Side-chain changes in a minibinder modelled against PTS Fru IIA

The starting design was a helical minibinder of 65 residues, modelled with its second and third helices against PTS Fru IIA from Lactobacillales. The structures and binding outcomes described here were all computed, and no experimental measurements support them.

Target sequence (possibly one domain of the protein): MIANYLTAHQIQFCPSVATWQAAIQLAAQPLLQNQTINSQYIDAIIQNVYTNGNYFILLPEIAMAHARPENGSLKNGMSFLKLTQAVFFPHQTPVKIIFVIAGENNAAHLQLIEALADFFSNATLTDQLLSVSNKKDLLHLIEQF

Starting binder sequence: MTKEEFFEKLKEEAKDHPEVLRLVKLFEKLYDEHPENILNVMTVFMENGAGVSVEEMRRRKRQVR

Computed backbone of the complex, before any changes:
């Protein structure tokens, strides 16, 4: 489940960021640092928003940022960023939680999306996720799923 | 078109891609509480997963009641 992909190193809490592009860059940093993705992948995510709009905001305030695996996803991985103050994606869409997902191929990509979508299908867990304020509580929440 | 017709068409288009079909079914479960978000996600997801163009998905999105 998602607990298999999120360790303390892939989890960040931050008060705010200036732009949605900066939010994506910050959220992706742990995956860039551990070579799960390269910088082309971050650029591809940002470009997809310009081209396709907010195609990865699955639930209010929660984004599942991803691009095609061939655009720089080198390994399977996931990261988490939660902001205290929402950042606004195009069309004045507030976001506080950004997951970045990376699959080494299309099948792995879809499995990671499925794991998140399955988690979000539980409204109680989703509400708890929106209330979490630190890394320890997030790890406890995802371990219970 | 109805929500049901929208998703049945997507399932048919995804029938030869089991991983895409599973995700279409999960997104269908989430639709009732967040219909606009799910419709936006499906727009790009179906192009990547089943080859239904973004333009066609946008056209269908405008027709869902």
């Amino acid at each position: 489940m998602i607990a298999n992909y999120l360790t303390a190193h892939q989890i960040q809490f931050c008060p705010s960021v200036a732009t949605w592009q900066a939010a994506i860059q910050l959220a992706a940093q742990p995956l860039l640092q551990n070579q799960t993705i390269n910088s082309q992948y971050i650029d591809a995510i940002i470009q997809n928003v310009y081209t396709n709009g907010n195609y990865f905001i699955l639930l209010p305030e929660i984004a599942m940022a991803h691009a095609r695996p061939e655009n720089g996803s080198l390994k399977n991985g996931m990261s988490f960023l939660k902001l205290t103050q929402a950042v606004f994606f195009p069309h004045q869409t507030p976001v506080k939680i950004i997951f970045v997902i990376a699959g080494e191929n299309n099948a792995a990509h879809l499995q990671l999306i499925e794991a998140l979508a399955d988690f979000f299908s539980n409204a109680t867990l989703t509400d708890q996720l929106l209330s979490v304020s630190n890394k320890k509580d997030l790890l406890h929440l995802i371990e219970q799923f | 078109m109805t929500k049901e017709e929208f998703f049945e068409k997507l399932k048919e288009e995804a029938k030869d891609h089991p991983e895409v079909l599973r995700l279409v079914k999960l997104f269908e479960k989430l639709y009732d509480e967040h219909p606009e978000n799910i419709l936006n996600v499906m727009t790009v997801f179906m192009e990547n997963g089943a080859g239904v163009s973004v333009e066609e998905m946008r056209r269908r999105k405008r027709q869902v009641r």

Binder helix 2 lay along a target helix bearing L110, I113, E114, A117 and S121, and also reached target L58. Helix 3 rested mainly on the target loop around Y55 and L58, with further contacts to target N52, R68 and L110. Each variant was made from, and compared with, the best design at that point, termed the reference.

1. H34N replaced a binder loop histidine that rested against target L59 and P60. The variant was predicted to engage the target less tightly than the reference and was set aside. It could not be placed reliably on the target. Asparagine may have been too small to reproduce the packing of the ring.

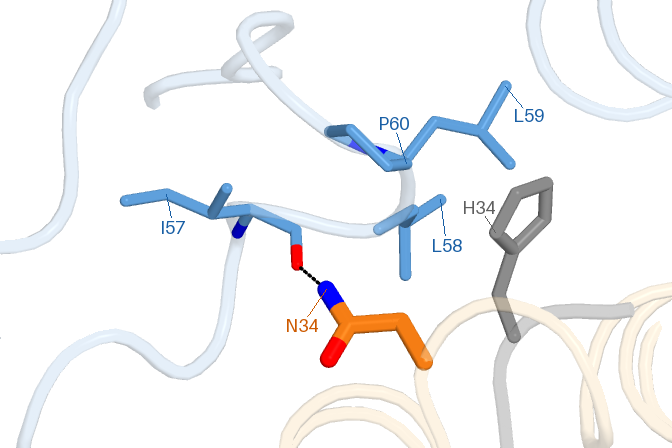
H34N with target I57, L58, L59 and P60, showing the old side chain in gray, the new one in orange and target residues in blue. The close-ups each come from a single predicted structure, whose polar contacts are dashed; a bond that most other predictions lack is treated as absent in the text.

2. H34L put leucine at the same position beside target L59 and P60. If it were made, binding would probably be compromised, and histidine was retained. The pose was again uncertain. Since neither an amide nor an aliphatic group served, the flat, polar ring itself may have mattered.

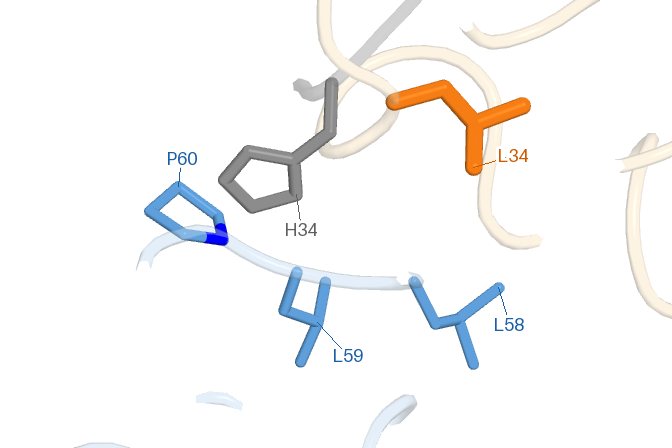
H34L laid onto the reference pose, with target L58, L59 and P60.

3. I38V removed one carbon from a helix 3 residue touching target L58. Swapped into the reference, it left predicted binding about the same and was not adopted. Valine only grazed L58, suggesting that this particular contact contributed little.

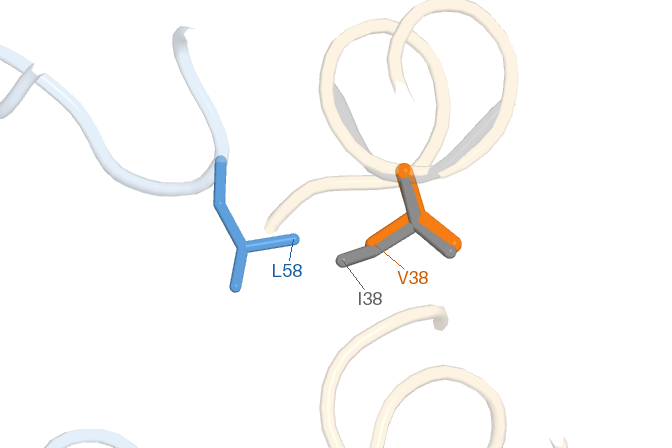
I38V with target L58.

4. F27L replaced a helix 2 aromatic ring that lay against target L58. The binder bearing it was expected to bind less tightly, so the reference stood. No dependable pose emerged. Leucine kept the hydrophobic character but perhaps lacked the shape needed here.

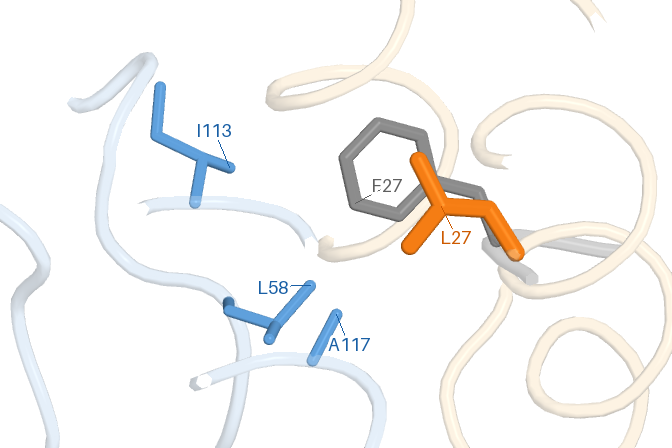
F27L with target L58, I113 and A117.

5. N48A removed a helix 3 amide at a position hydrogen-bonded to target R68. Predicted binding was greatly improved, and this variant became the reference. The pose shifted, leaving A48 in light contact with target H109, L110 and I113. Binder V20 now met target L110, binder R22 gained a salt bridge to target D118, and binder L26 moved from target A117 to S121, while binder L23 left target L110 and I113. A small, helix-favoring residue plausibly allowed a better seating that outweighed the lost hydrogen bond.

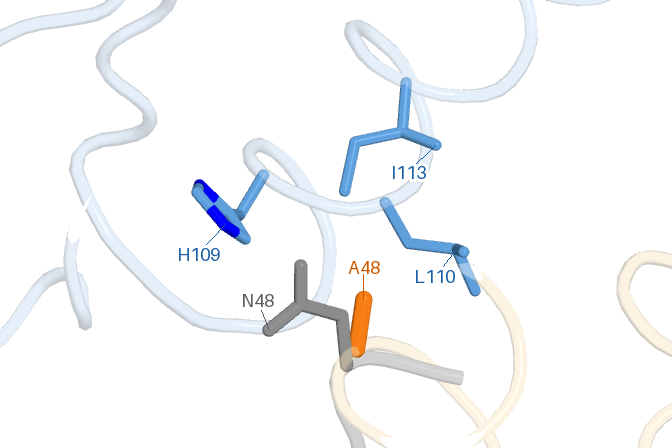
N48A with target H109, L110 and I113, the old binder laid onto the new pose.

6. V54A shortened a helix 4 residue that, in the new pose, contacted target N52 and Y55. The change severely impaired modelled binding and was dropped. Alanine made no persistent target contact. Binder F27 also lost target F120 and S121, and binder V44 lost target F56, so valine may have steadied the wider interface.

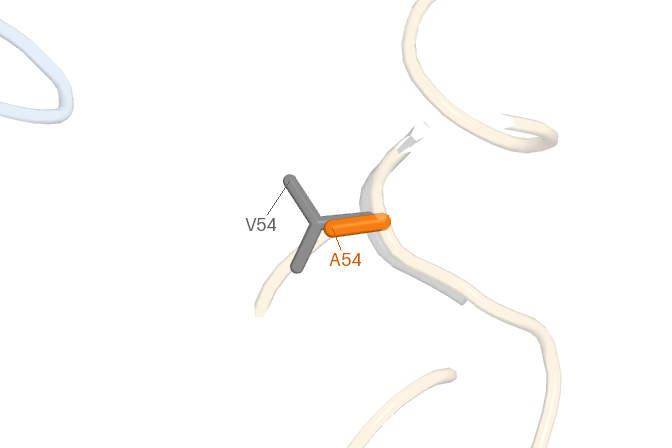
V54A, with the old binder laid onto the new pose and no target residue near enough to draw.

7. N40M replaced a helix 3 residue that touched target Y55 and hydrogen-bonded to the backbone of target I57. The variant was predicted to bind far less tightly and was not kept. Its placement was unresolved. A methionine side chain cannot reproduce an amide's hydrogen bonding, which probably helped to fix the binder on this loop.

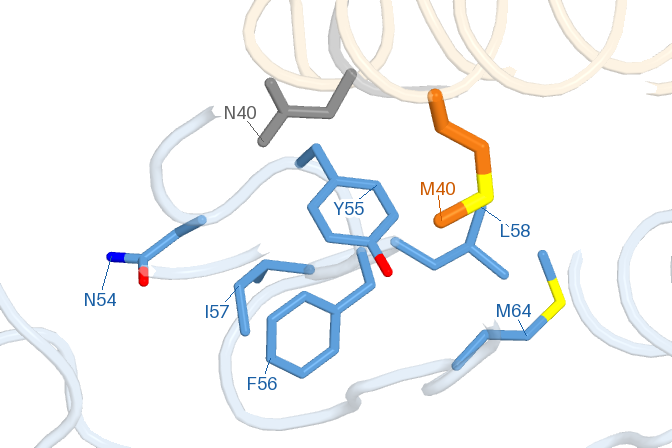
N40M with target N54, Y55, F56, I57, L58 and M64.

8. T43G removed a helix 3 side chain that leaned on target Y55. If it were made, binding would probably be badly compromised, so threonine stayed. Glycine held no steady contact, and the pose shifted. Helix 2 gained some packing but lost its V20 contact with target L110, its R22 bridge to target D118 and its L26 contact with target S121. Both the missing side chain and glycine's tendency to loosen helices may have contributed.

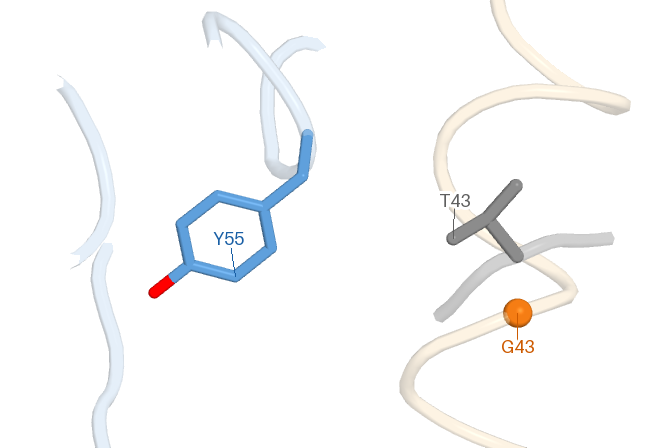
T43G with target Y55.

9. F27I replaced the binder phenylalanine that now lay across target A117, F120 and S121. Introduced into the reference, it sharply impaired computed binding and was discarded. The model gave no trustworthy pose. As with leucine, a branched aliphatic group seemed a poor substitute for the flat ring.

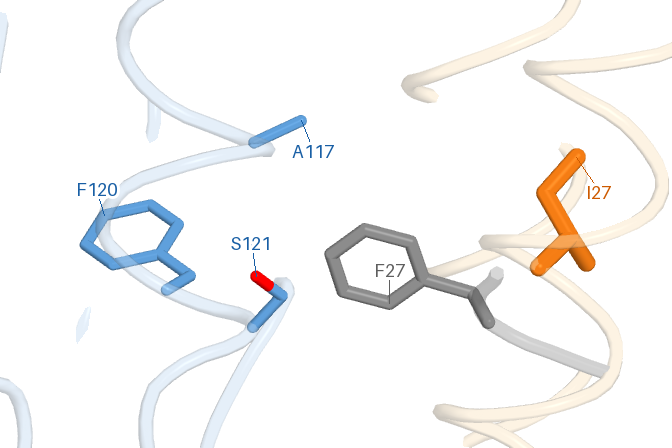
F27I laid onto the reference pose, with target A117, F120 and S121.

10. E47D shortened the helix 3 acid that formed a salt bridge with target R68. This binder was expected to engage the target much less tightly, and the reference was unchanged. Aspartate kept the bridge, although binder V20 lost target L110. The shorter reach may have strained the fit, but the contacts did not explain so large a loss.

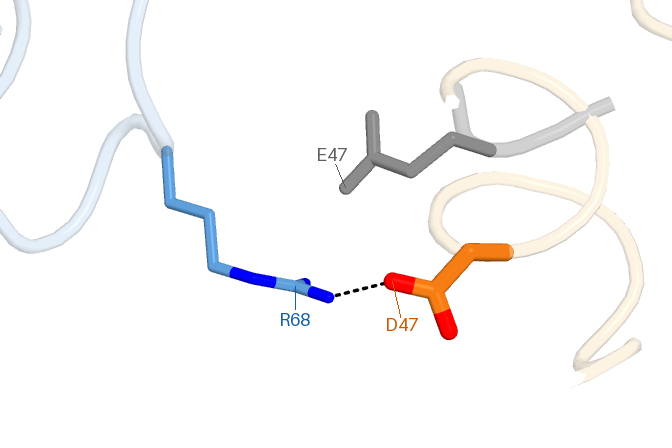
E47D with target R68.

11. T43L enlarged the binder residue resting on target Y55. Binding was predicted to be heavily compromised, and the change was not retained. No reliable complex was obtained. Together with the glycine result, this suggested that the site suited a compact side chain, large enough to reach the tyrosine without crowding it.

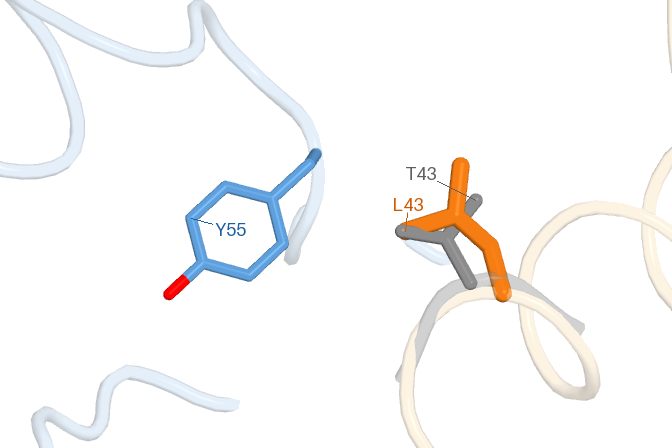
T43L with target Y55.

12. L23V shortened a helix 2 residue in contact with target E114. It strongly impaired predicted binding and was set aside. Valine still touched E114, and binder L26, H34 and F45 gained packing. However, binder F27 lost target F120 and S121, and binder N40 lost its hydrogen bond to the target I57 backbone. The β-branched valine, less suited to a helix, may have disturbed these more useful contacts.

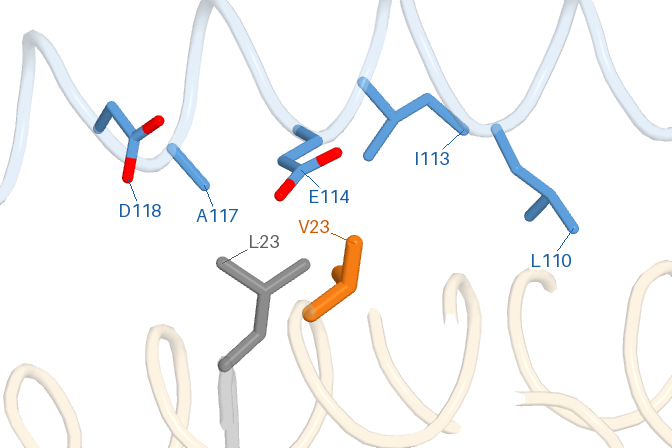
L23V with target L110, I113, E114, A117 and D118.

13. E47R reversed the charge of the binder residue paired with target R68. The variant was computed to bind far more weakly, so glutamate remained. Its pose was uncertain, but repulsion between the arginines was a likely cause. Given the aspartate result, both charge and length appeared to matter.

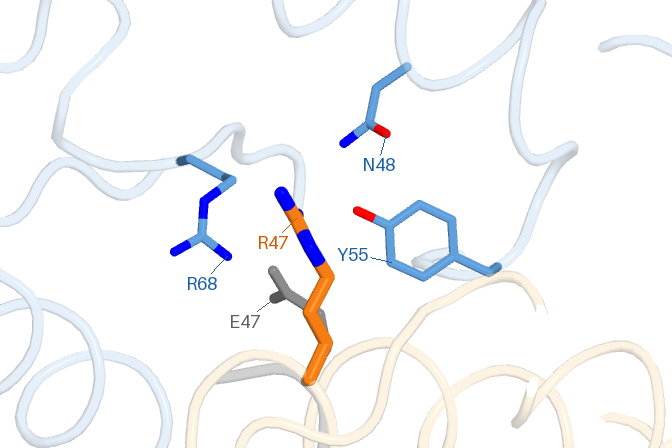
E47R laid onto the reference pose, with the target's N48, Y55 and R68.

14. F45M replaced a helix 3 ring seated on target I113 and A117. If it were made, binding would probably suffer greatly, and it was not carried forward. Methionine only brushed target I113, E114 and A117, and the salt bridges from binder R22 to target E114 and from binder E47 to target R68 disappeared. The rigid ring probably filled this hydrophobic patch better than a flexible chain.

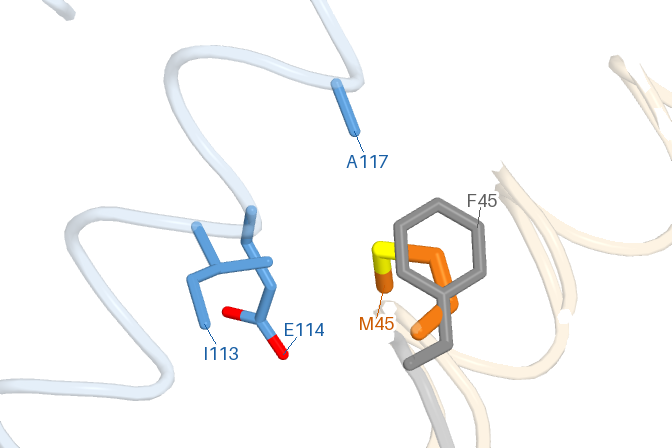
F45M with target I113, E114 and A117.

15. N37L replaced a polar helix 3 residue lying against target L58, L59 and P60. Swapped into the reference, it boosted predicted binding and was carried forward with N48A. The pose shifted, and leucine settled against target L59, F120 and S121. Binder L23 regained target L110 and binder F27 reached target E114 and D118, while the contacts that binder V20, R22 and L26 had gained in variant 5 were lost. Leucine probably suited these largely nonpolar surroundings better than an amide, which is costly to remove from water.

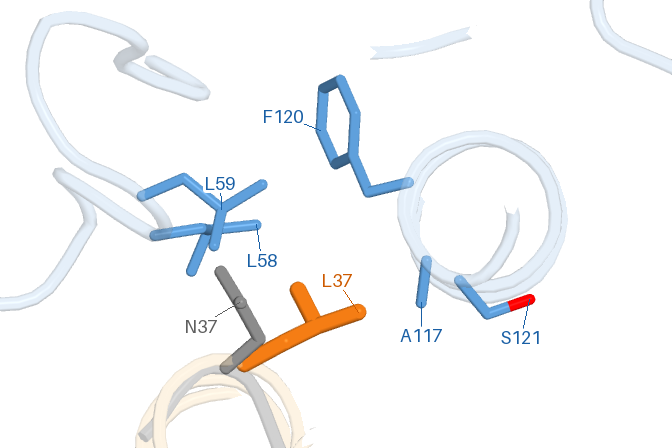
N37L with target L58, L59, A117, F120 and S121, the old binder laid onto the new pose.

16. V54N placed an amide at the helix 4 position touching target N52 and Y55. The binder bearing it was predicted to engage far less tightly than the new reference and was dropped. It could not be positioned with confidence. Taken with the alanine result, this pointed to a need for sufficient nonpolar bulk beside the tyrosine.

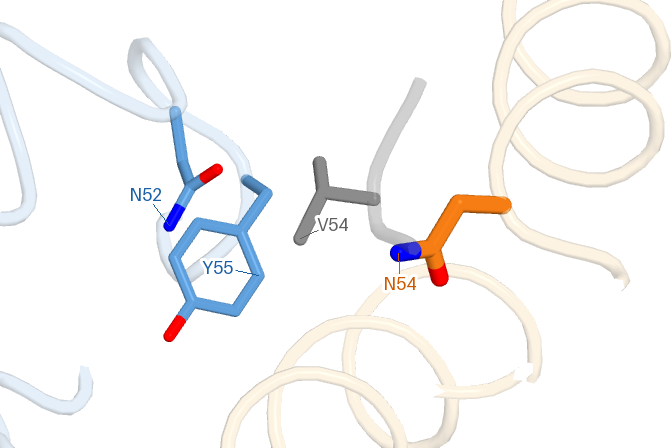
V54N laid onto the reference pose, with target N52 and Y55.

17. F27W enlarged the binder ring that now contacted target E114, A117 and D118. Modelled binding was severely compromised, and phenylalanine was kept. Tryptophan still touched target A117 and D118 but exchanged E114 for S121, a difference that hardly accounted for the loss. With leucine and isoleucine also disfavored in earlier poses, the position seemed to require both the size and the shape of phenylalanine.

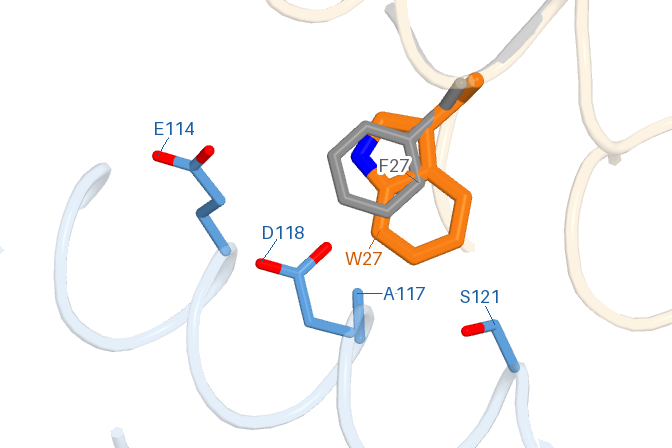
F27W with target E114, A117, D118 and S121.

18. L26K put a positive charge at a helix 2 position that only skimmed target E114. The change strengthened predicted binding, and the variant became the reference. Lysine formed salt bridges with target E114 and D118. These acids lay one helical turn apart and were probably better served by a long cationic side chain than by a loosely placed leucine.

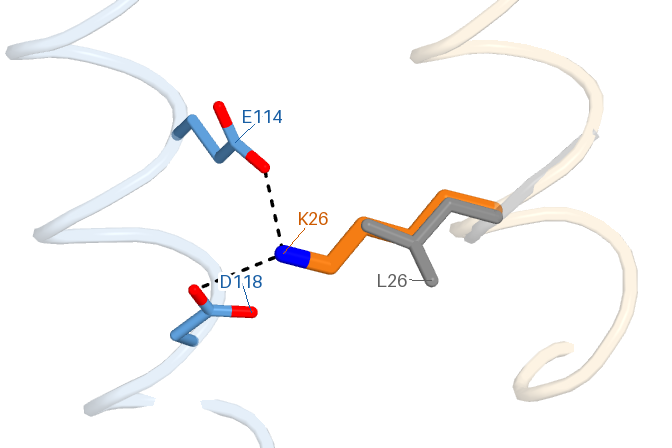
L26K with target E114 and D118.

The best design of the series was L26K+N37L+N48A. It was predicted to bind far better than the starting design, and its interface was modelled with confidence.

Final binder sequence: MTKEEFFEKLKEEAKDHPEVLRLVKKFEKLYDEHPELILNVMTVFMEAGAGVSVEEMRRRKRQVR

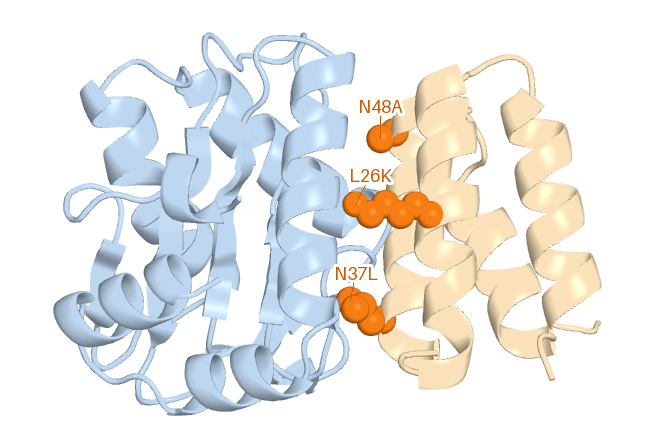
The whole final complex, with the target in pale blue, the binder in pale orange and side chains that differ from the start as orange spheres.

Overall, the predictions favored a closely fitted hydrophobic center with polar contacts around it. On the binder, this meant leucine at 37 against target L59 and F120, phenylalanines at 27 and 45 against the target helix around I113 and A117, and a small alanine at 48. Binder V41 and V44 also packed in the interface but were not varied. Target Y55 was best served by compact threonine at binder position 43 and valine at 54.

The favored polar residues on the binder were histidine at 34 and asparagine at 40, which in the final model hydrogen-bonded to the target backbone at S121 and L58, respectively. The favored charges complemented the target, with binder K26 and the unvaried R22 facing the acidic patch of target E114 and D118, and binder E47 reaching target R68. The predictions argued against replacing either interface phenylalanine, shortening L23, shortening or reversing the acid at 47, putting glycine or a bulkier residue at 43, making 54 smaller or polar, or trading H34 or N40 for a nonpolar side chain.